# Mutations in a helical minibinder against a Micrococcales glutaredoxin family protein

The binder covered a surface of a Micrococcales glutaredoxin family protein where helices, strands and loops present adjacent tryptophans among aliphatic and charged side chains. All structures and binding outcomes were computed, and none was measured experimentally.

Target sequence: MIDVVMYQRPGCHLCDDARGVLTAVVAEARAAGTAVTVREVDIDQDAALRDRYGELVPVIAVEGDPVCQWWADADRLRRAIDRVAGR

Starting binder, 92 residues: EDAFERYLEIMEDFYERELRRNLEREGLSSPELERLLREQVRMLKQLYDEVIDDIEDSEEREYLKNMLRAMMDFLQDVWDDYRRRRRRRKRR

Here is the predicted structure of the unmutated complex.
């Protein structure tokens, strides 16, 4: 089970766009048989998260390693998931 | 005034003056370069939000979004190079 986390903030249009990209890539991975879990973390719920991620969101991490920040790239995200899955 | 043309001019000016500064600023300390990059990202994110809010025509909006994506990709490359250099120094 591959763990994917998106750090995001409500009201962020870049985060909305990144969510669309992430959703599409995860759907592709699941259709190919890859077990993926997706979580979103609202950084505004925690002062430490705001300090760490405030200017970086959206941040997408695969198995704890950030692979995208600011702008989601479907190819980069797909490659990161494939790499962890051993594809 | 045409909002599309106004944003197009703003983004072209940003590219020519702000983004190229990252390649031409020799001697910046790591904290200074990081601060510059974070400020530039903040300004591009604000422009992105303004384009979504202000440009009603979907084709014009998508065109500007693609330009902003290209600018963000450039900053991502600068950021990745900066982070790579920091990791090499830290290993010593």
């Amino acid at each position: 089970m591959i763990d994917v986390v998106m750090y995001q903030r409500p009201g962020c249009h870049l985060c909305d766009d990144a969510r669309g990209v992430l959703t599409a890539v995860v759907a592709e991975a699941r259709a190919a048989g890859t077990a993926v879990t997706v979580r979103e973390v609202d950084i505004d719920q925690d002062a430490a998260l705001r300090d760490r991620y405030g200017e970086l969101v959206p941040v997408i991490a695969v198995e704890g390693d950030p692979v995208c920040q600011w702008w989601a790239d479907a190819d980069r995200l797909r490659r990161a998931i494939d790499r962890v899955a051993g594809r | 005034e045409d909002a599309f043309e106004r944003y197009l001019e703003i983004m072209e000016d940003f590219y020519e003056r702000e983004l190229r500064r990252n390649l031409e600023r020799e001697g910046l300390s790591s904290p200074e370069l990081e601060r510059l990059l974070r400020e530039q990202v903040r300004m591009l994110k604000q422009l992105y939000d303004e384009v979504i809010d202000d440009i009603e025509d979907s084709e014009e909006r998508e065109y500007l979004k693609n330009m902003l994506r290209a600018m963000m990709d450039f900053l991502q490359d600068v950021w990745d190079d900066y982070r790579r250099r920091r990791r090499r120094r830290k290993r010593r």

Initially, binder helix 2 lay against target H13, L14, D17, E55, V57, W70 and W71, while helix 3 met target D17, W70 and W71. A script chose the binder mutations, and each candidate was built on and compared with the incumbent, the best design up to that point.

## Candidate 1: E12R/E34I/K45R

E12R/E34I/K45R likely made the binder looser than the starting design, which remained the incumbent. Binder E12 (helix 1) and E34 (helix 2) had made no steady target contact. K45 (helix 2) had rested against target L14 and hydrogen-bonded to the backbone of target E55 and V57. The mutant could not be placed reliably on the target, so neither its contacts nor the responsible mutation could be identified.

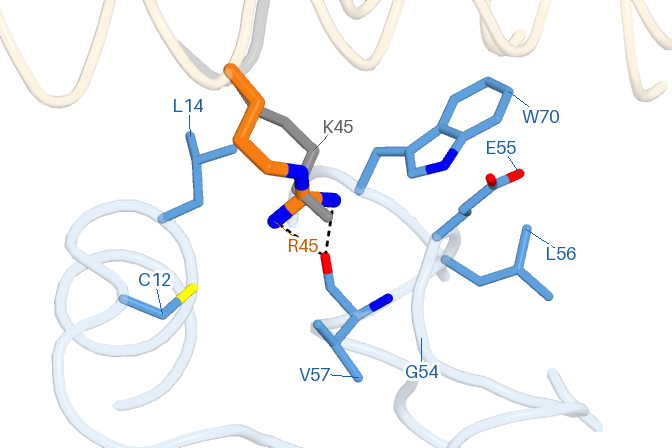
K45R near target L14, E55 and V57, with the old side chain in gray, the new one in orange and target residues in blue. Each close-up shows one of several predicted models, with close polar atoms joined by dashes; the description keeps to bonds found in a majority of the models.

## Candidate 2: K65A

The K65A variant was predicted to bind about as well as the incumbent and was not retained. Alanine at this helix 3 position removed a salt bridge to target D17, while binder Q76 gained a hydrogen bond to the backbone of target Q69. The salt bridge was apparently dispensable, or its loss was offset.

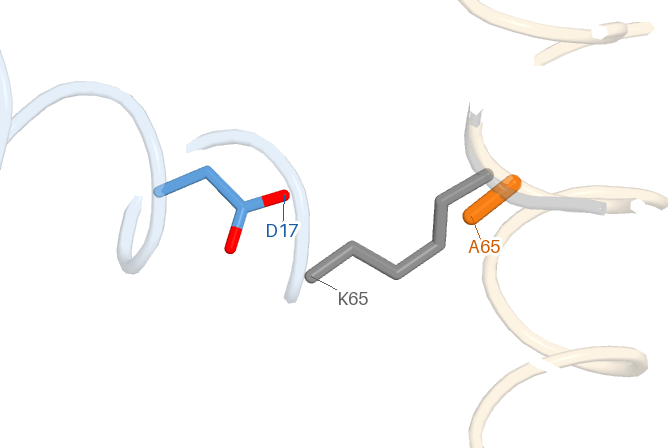
K65A with target D17.

## Candidate 3: M72F

With M72F, the modelled complex was more stable, and this candidate became the incumbent. Methionine in helix 3 had contacted target W70 and W71, whereas phenylalanine contacted target L14 and W70. A flat, rigid ring plausibly filled this hydrophobic patch better than a flexible chain. Binder K45 also came close to the like charge of target R9.

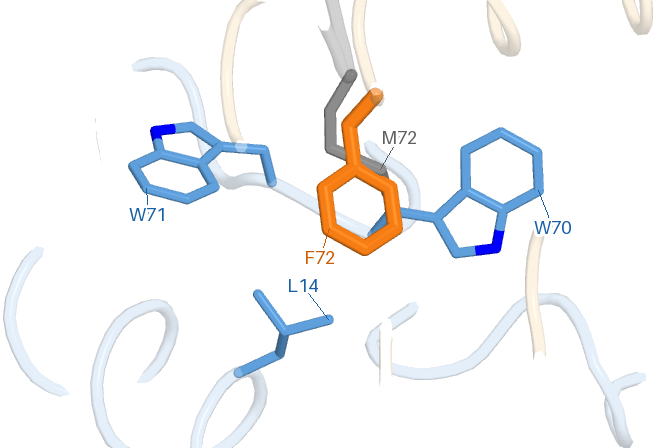
M72F with target L14, W70 and W71.

## Candidate 4: S30D/V41G/L68V

S30D/V41G/L68V was expected to improve binding greatly, and all three mutations were carried forward. Binder positions 30 (helix 2) and 68 (helix 3) had no steady target contact before or after. In helix 2, V41 had pressed against target W70, whereas glycine only grazed target E55 and W70.

Binder L75 now reached target W70, and binder R38 and Q76 hydrogen-bonded to the backbone of target R52 and Q69, respectively. Binder D53 lost its hydrogen bond to target H13. Removing the valine side chain may have let the helices settle around the tryptophan, but no candidate isolated that change.

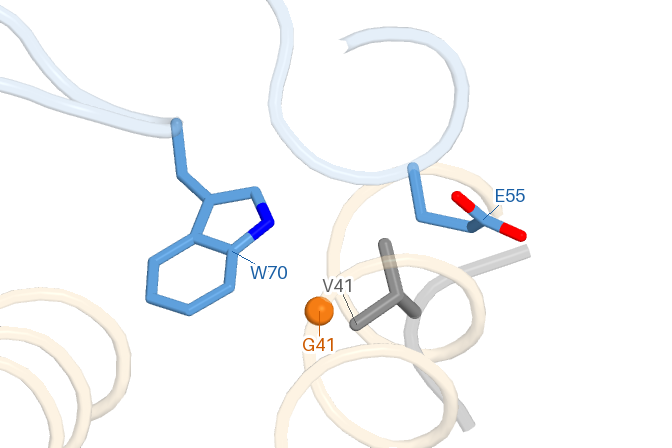
V41G with target E55 and W70.

## Candidate 5: Y48L/D53N

Given Y48L/D53N, the binder was predicted to bind far worse, and the incumbent stood. Binder Y48 (helix 2) had spanned target H13, L14 and W71 and hydrogen-bonded to target D17. Leucine, lacking both ring and hydroxyl, kept only the contact with target L14. Position 53, in the same helix, merely brushed target H13 as either residue.

Binder D49 and Q76 also lost interactions with target H13 and Q69, respectively, and a new salt bridge from binder D77 to target R76 did not compensate. Loss of the tyrosine was the likelier cause, though it was not tested alone.

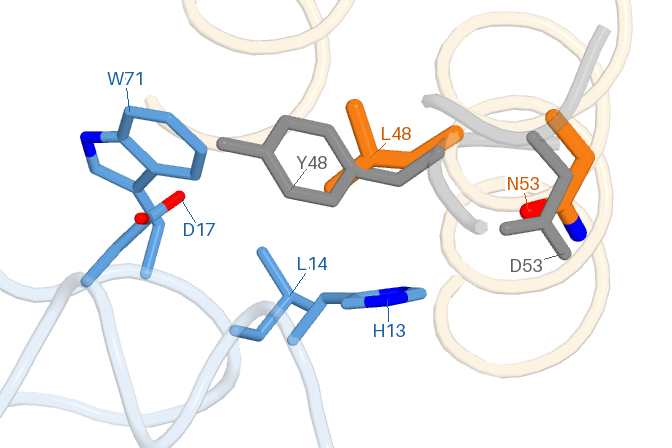
Y48L/D53N with target H13, L14, D17 and W71.

## Candidate 6: V51I/I52M

V51I/I52M likely made the binder tighter, and it replaced the incumbent. Both positions lay in helix 2. Position 51 stayed off the interface, while methionine at 52 preserved isoleucine's contact with target H13.

Binder D49 gained a hydrogen bond to the backbone of target H13, and binder R42 settled against target E55. Binder K45 left target R9 for C12, giving up its bond to the backbone of target V57, and binder Q76 lost one to the backbone of target W71. These shifts suggested a reseating of helix 2, attributable to neither mutation individually.

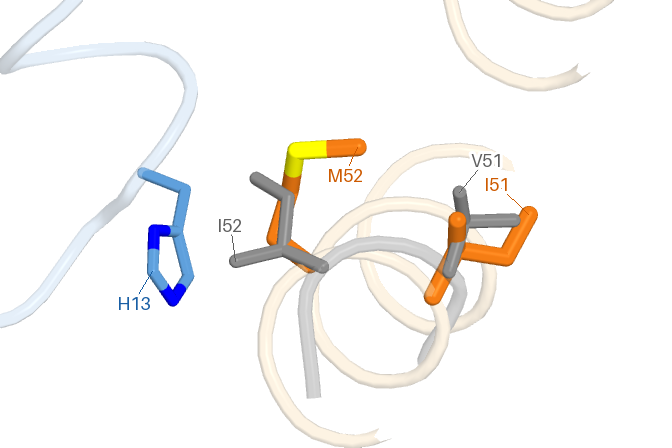
V51I/I52M with target H13.

## Candidate 7: S58D/F72M

The S58D/F72M variant was a weaker predicted binder than the incumbent and was set aside. Binder loop position 58 had no steady target contact with either side chain. F72 had by now been touching target L14, W70 and W71, and methionine reached only the tryptophans. Binder R42 and K65 also lost their packing with target E55 and W71, respectively. The result agreed with the preference for phenylalanine in candidate 3, although S58D may have contributed.

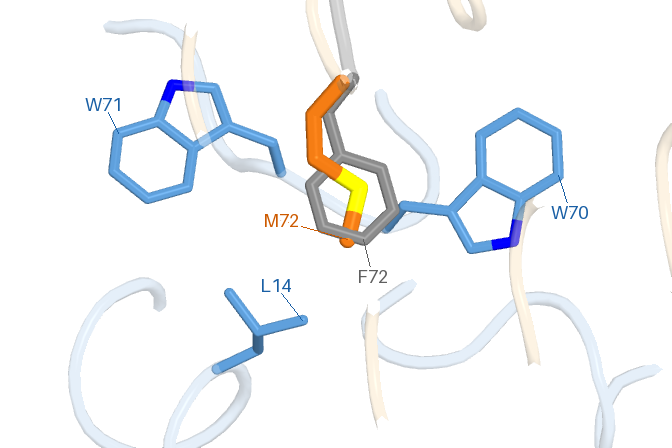
F72M with target L14, W70 and W71.

## Candidate 8: K65A/Q76M/D80M

With K65A/Q76M/D80M, all in helix 3, the computed complex was less stable, so the incumbent was kept. Alanine gave up the contact of binder K65 with target W71. Binder Q76 had hydrogen-bonded to the side chain and backbone of target Q69, whereas methionine only lay against target C68, Q69 and R76. D80M exchanged a salt bridge with target R76 for a glancing contact with target P66.

Binder Y48 also lost touch with target W71. Because K65A had been neutral earlier, the methionines were the likelier cause, perhaps because this edge of the site called for polar partners.

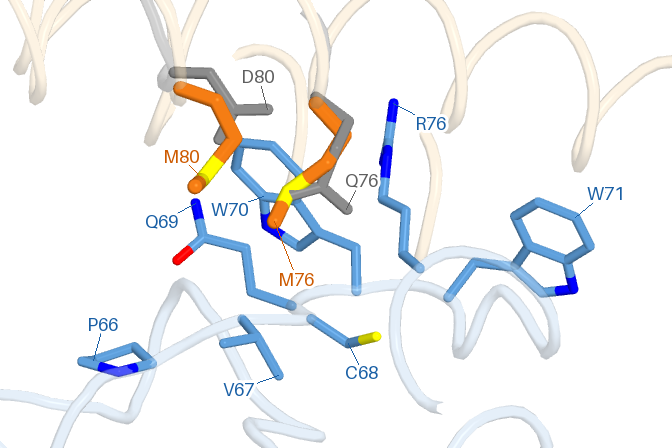
Q76M/D80M with target P66, C68, Q69 and R76.

## Candidate 9: L37I/F72W

L37I/F72W was expected to weaken binding greatly and was discarded. Binder position 37 (helix 2) only skimmed target W70 as either isomer. Tryptophan at 72 touched target L14, W70 and W71, just as phenylalanine had, but binder Q76 lost its interactions with target Q69 while gaining a backbone bond to target W71. Binder K45 parted from target C12. The larger ring may have displaced its neighbors, although an effect of L37I could not be excluded.

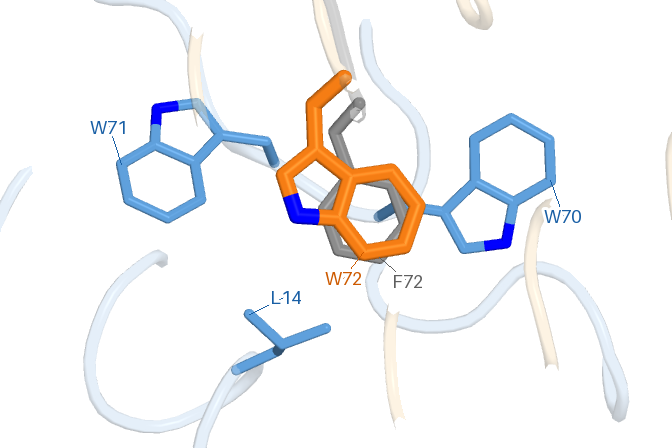
F72W with target L14, W70 and W71.

## Candidate 10: D53L/F72W

Given D53L/F72W, the binder would likely bind far worse, and the incumbent was unchanged. In the incumbent, binder D53 hydrogen-bonded to target H13, which leucine cannot do, and F72 occupied the hydrophobic patch. No dependable binding arrangement emerged for the mutant. Together with candidate 9, this suggested that tryptophan was too bulky at 72, though neither candidate tested it alone.

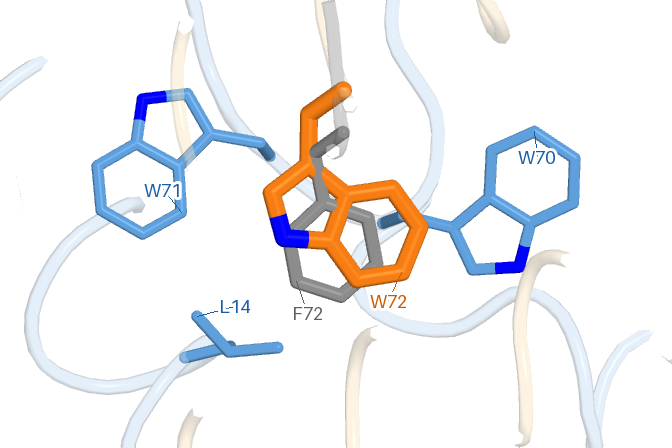
F72W near target L14, W70 and W71.

## Candidate 11: R38H

R38H likely made the binder much looser and was not adopted. Binder R38 (helix 2) had lain along target E55 and L56, forming a salt bridge with the glutamate and a hydrogen bond to the backbone of target R52. Histidine kept the packing and hydrogen-bonded to target E55, but lost both the salt bridge and the backbone bond. This single mutation implied that arginine's reach and positive charge mattered here.

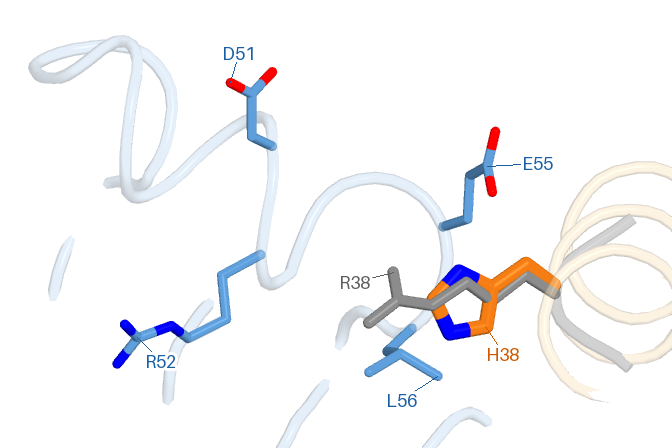
R38H with target R52, E55 and L56.

## Candidate 12: K45M/F72M

The K45M/F72M variant was modelled as a weaker binder than the incumbent, which stayed in place. Binder K45 had contacted target C12 and L14, while the uncharged methionine contacted target L14, E55 and V57. At 72, methionine retained all of phenylalanine's partners. The contacts therefore did not explain the decline, but it matched the earlier preference for the ring and left the effect of K45M uncertain.

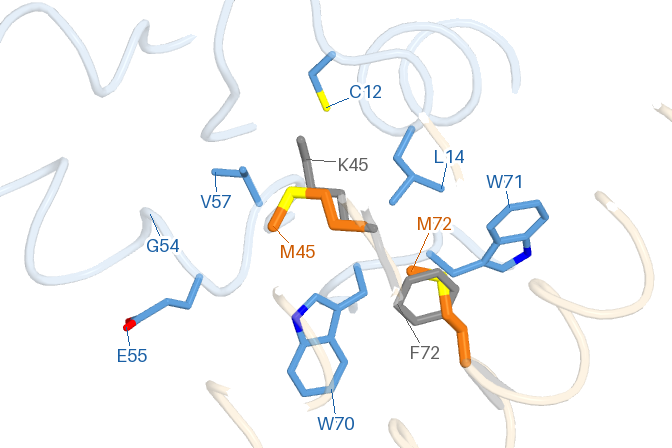
K45M/F72M with target C12, L14, E55, V57, W70 and W71.

## Candidate 13: K45R

With K45R alone, the predicted complex was more stable, making this the new incumbent. Arginine kept lysine's contact with target L14, traded target C12 for V57, and hydrogen-bonded to the backbone of target G54 and V57. Its longer reach and guanidinium group apparently outweighed both the nearby positive charge of target R9 and the lost contact between binder K65 and target W71. The decline in candidate 1 thus probably reflected the accompanying mutations or the earlier background.

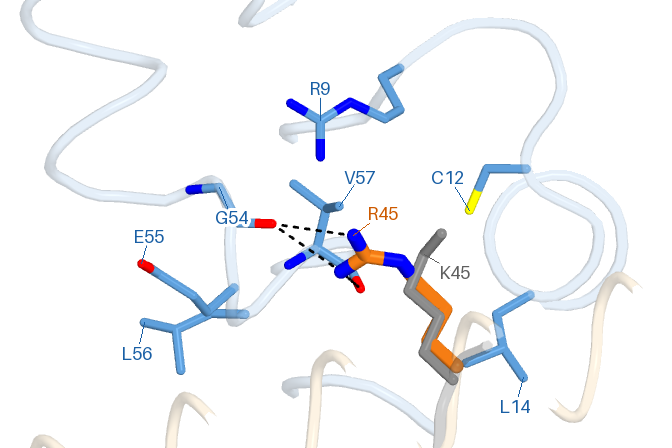
K45R with target R9, L14, G54 and V57.

## Candidate 14: R38Y/R45M/D80R

R38Y/R45M/D80R was expected to weaken binding sharply and was rejected. Tyrosine at 38 still lay against target E55 and L56 but lacked arginine's salt bridge and backbone bond. Methionine at 45 retained only target L14. D80R replaced the salt bridge to target R76 with a pairing of like charges.

Binder R83 also lost its salt bridge to target D65 and its hydrogen bond to the backbone of target P66, although binder K65 regained target D17. Each mutation removed polar interactions, and their shares could not be separated.

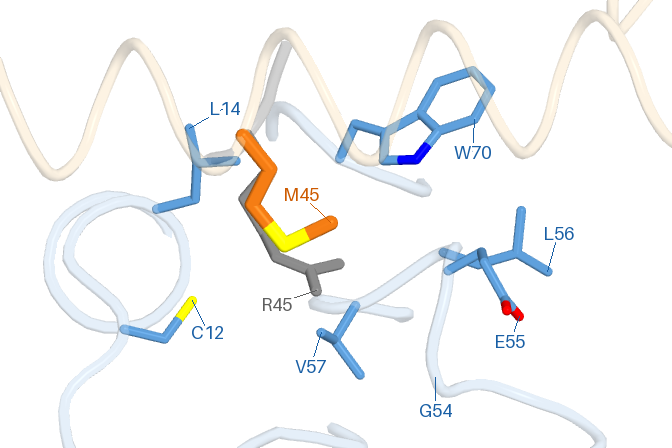
R45M with target L14, G54 and V57.

## Candidate 15: R20K

Given R20K, the binder would likely bind much as before, and the incumbent was retained. This helix 1 position kept its charge and had no steady target contact in either form. Binder K65 recovered its contact with target W71, without evident benefit.

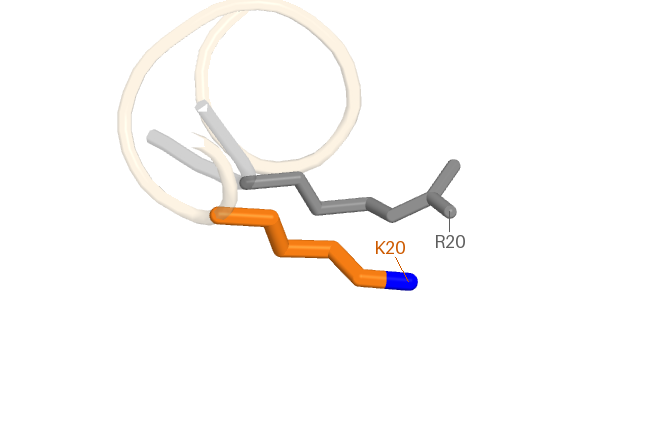
R20K, with no target residue close enough to be drawn.

## Candidate 16: V78I

V78I likely made the binder far looser and was not kept. Neither side chain at this helix 3 position had steady contact with the target, and the contacts offered no explanation. The added methyl group might have disturbed the binder's internal packing in this background.

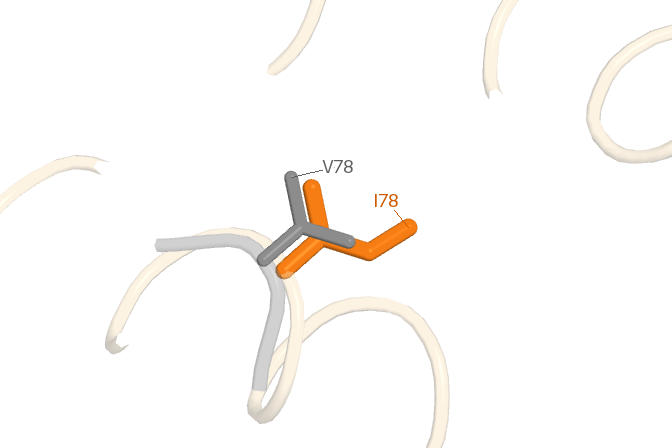
V78I, with no target residue within drawing range.

## Candidate 17: M11L/Q76T/V78I

The M11L/Q76T/V78I variant was a stronger predicted binder than the incumbent and replaced it. Binder positions 11 (helix 1) and 78 remained off the interface. Binder Q76 had touched target W70 and hydrogen-bonded to the backbone of target Q69 and W71, whereas the shorter threonine hydrogen-bonded only to target Q69. Binder R45 lost its backbone bonds to target G54 and V57.

These contacts did not account for the gain. Since V78I alone had been strongly unfavorable, its effect apparently depended on M11L, Q76T or both, possibly through repacking within the binder.

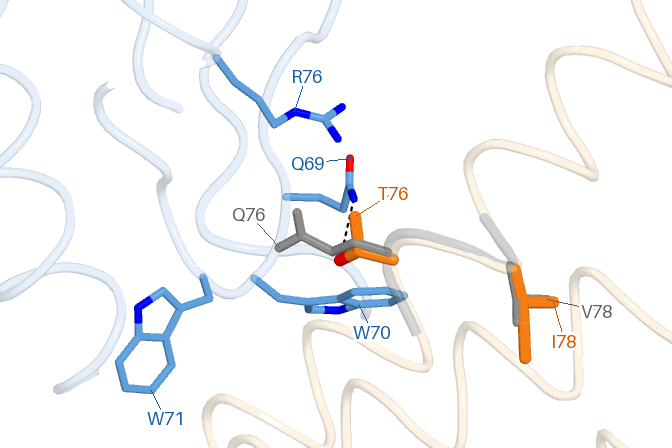
Q76T/V78I with target Q69, W70, W71 and R76.

## The resulting design

The best design overall was candidate 17, carrying M11L/S30D/V41G/K45R/V51I/I52M/L68V/M72F/Q76T/V78I. It was predicted to bind far better than the starting design, with a confidently modelled interface.

Final sequence: EDAFERYLEILEDFYERELRRNLEREGLSDPELERLLREQGRMLRQLYDEIMDDIEDSEEREYLKNMVRAMFDFLTDIWDDYRRRRRRRKRR

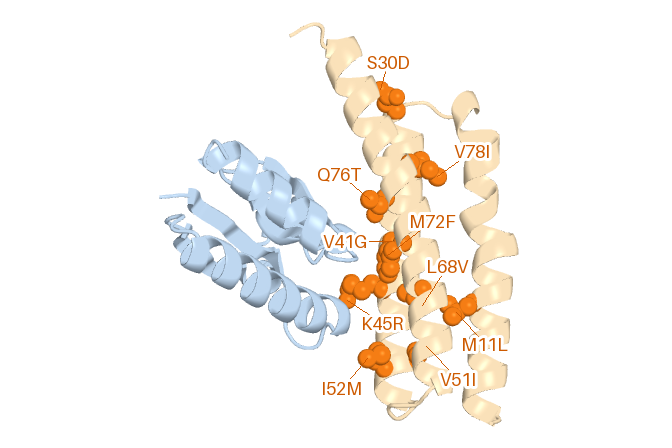
The final complex, with the target in pale blue, the binder in pale orange and side chains differing from the start as orange spheres.

## What the predictions favored

At the hydrophobic patch of target L14, W70 and W71, the predictions favored phenylalanine at binder position 72, supported by L75 and R69. Methionine did less well there, and both candidates with tryptophan fared far worse. Binder Y48 appeared to suit the neighboring surface by combining ring packing with a hydrogen bond to target D17, while binder D49, M52 and D53 surrounded target H13. Glycine at 41, beside target W70, belonged to a strongly favorable combination.

Along target R52 to V57, the predictions favored long, positive side chains. Binder R38 paired with target E55 and the nearby backbone. Arginine also outperformed lysine at 45 when tested alone, although its backbone bonds did not persist. At the strand edge, the preferred design placed polar T76 against target Q69, W79 against target L56 and Q69, acidic D80 against target R76, and basic R83 and R87 against target D65.

The predictions argued against replacing R38 or Y48, and against hydrophobic or like-charged substitutes at the polar edge, though much of this evidence came from combined mutations. The salt bridge from binder K65 appeared optional. Positions off the interface could not be assumed harmless, since isoleucine at 78 was tolerated only alongside other changes.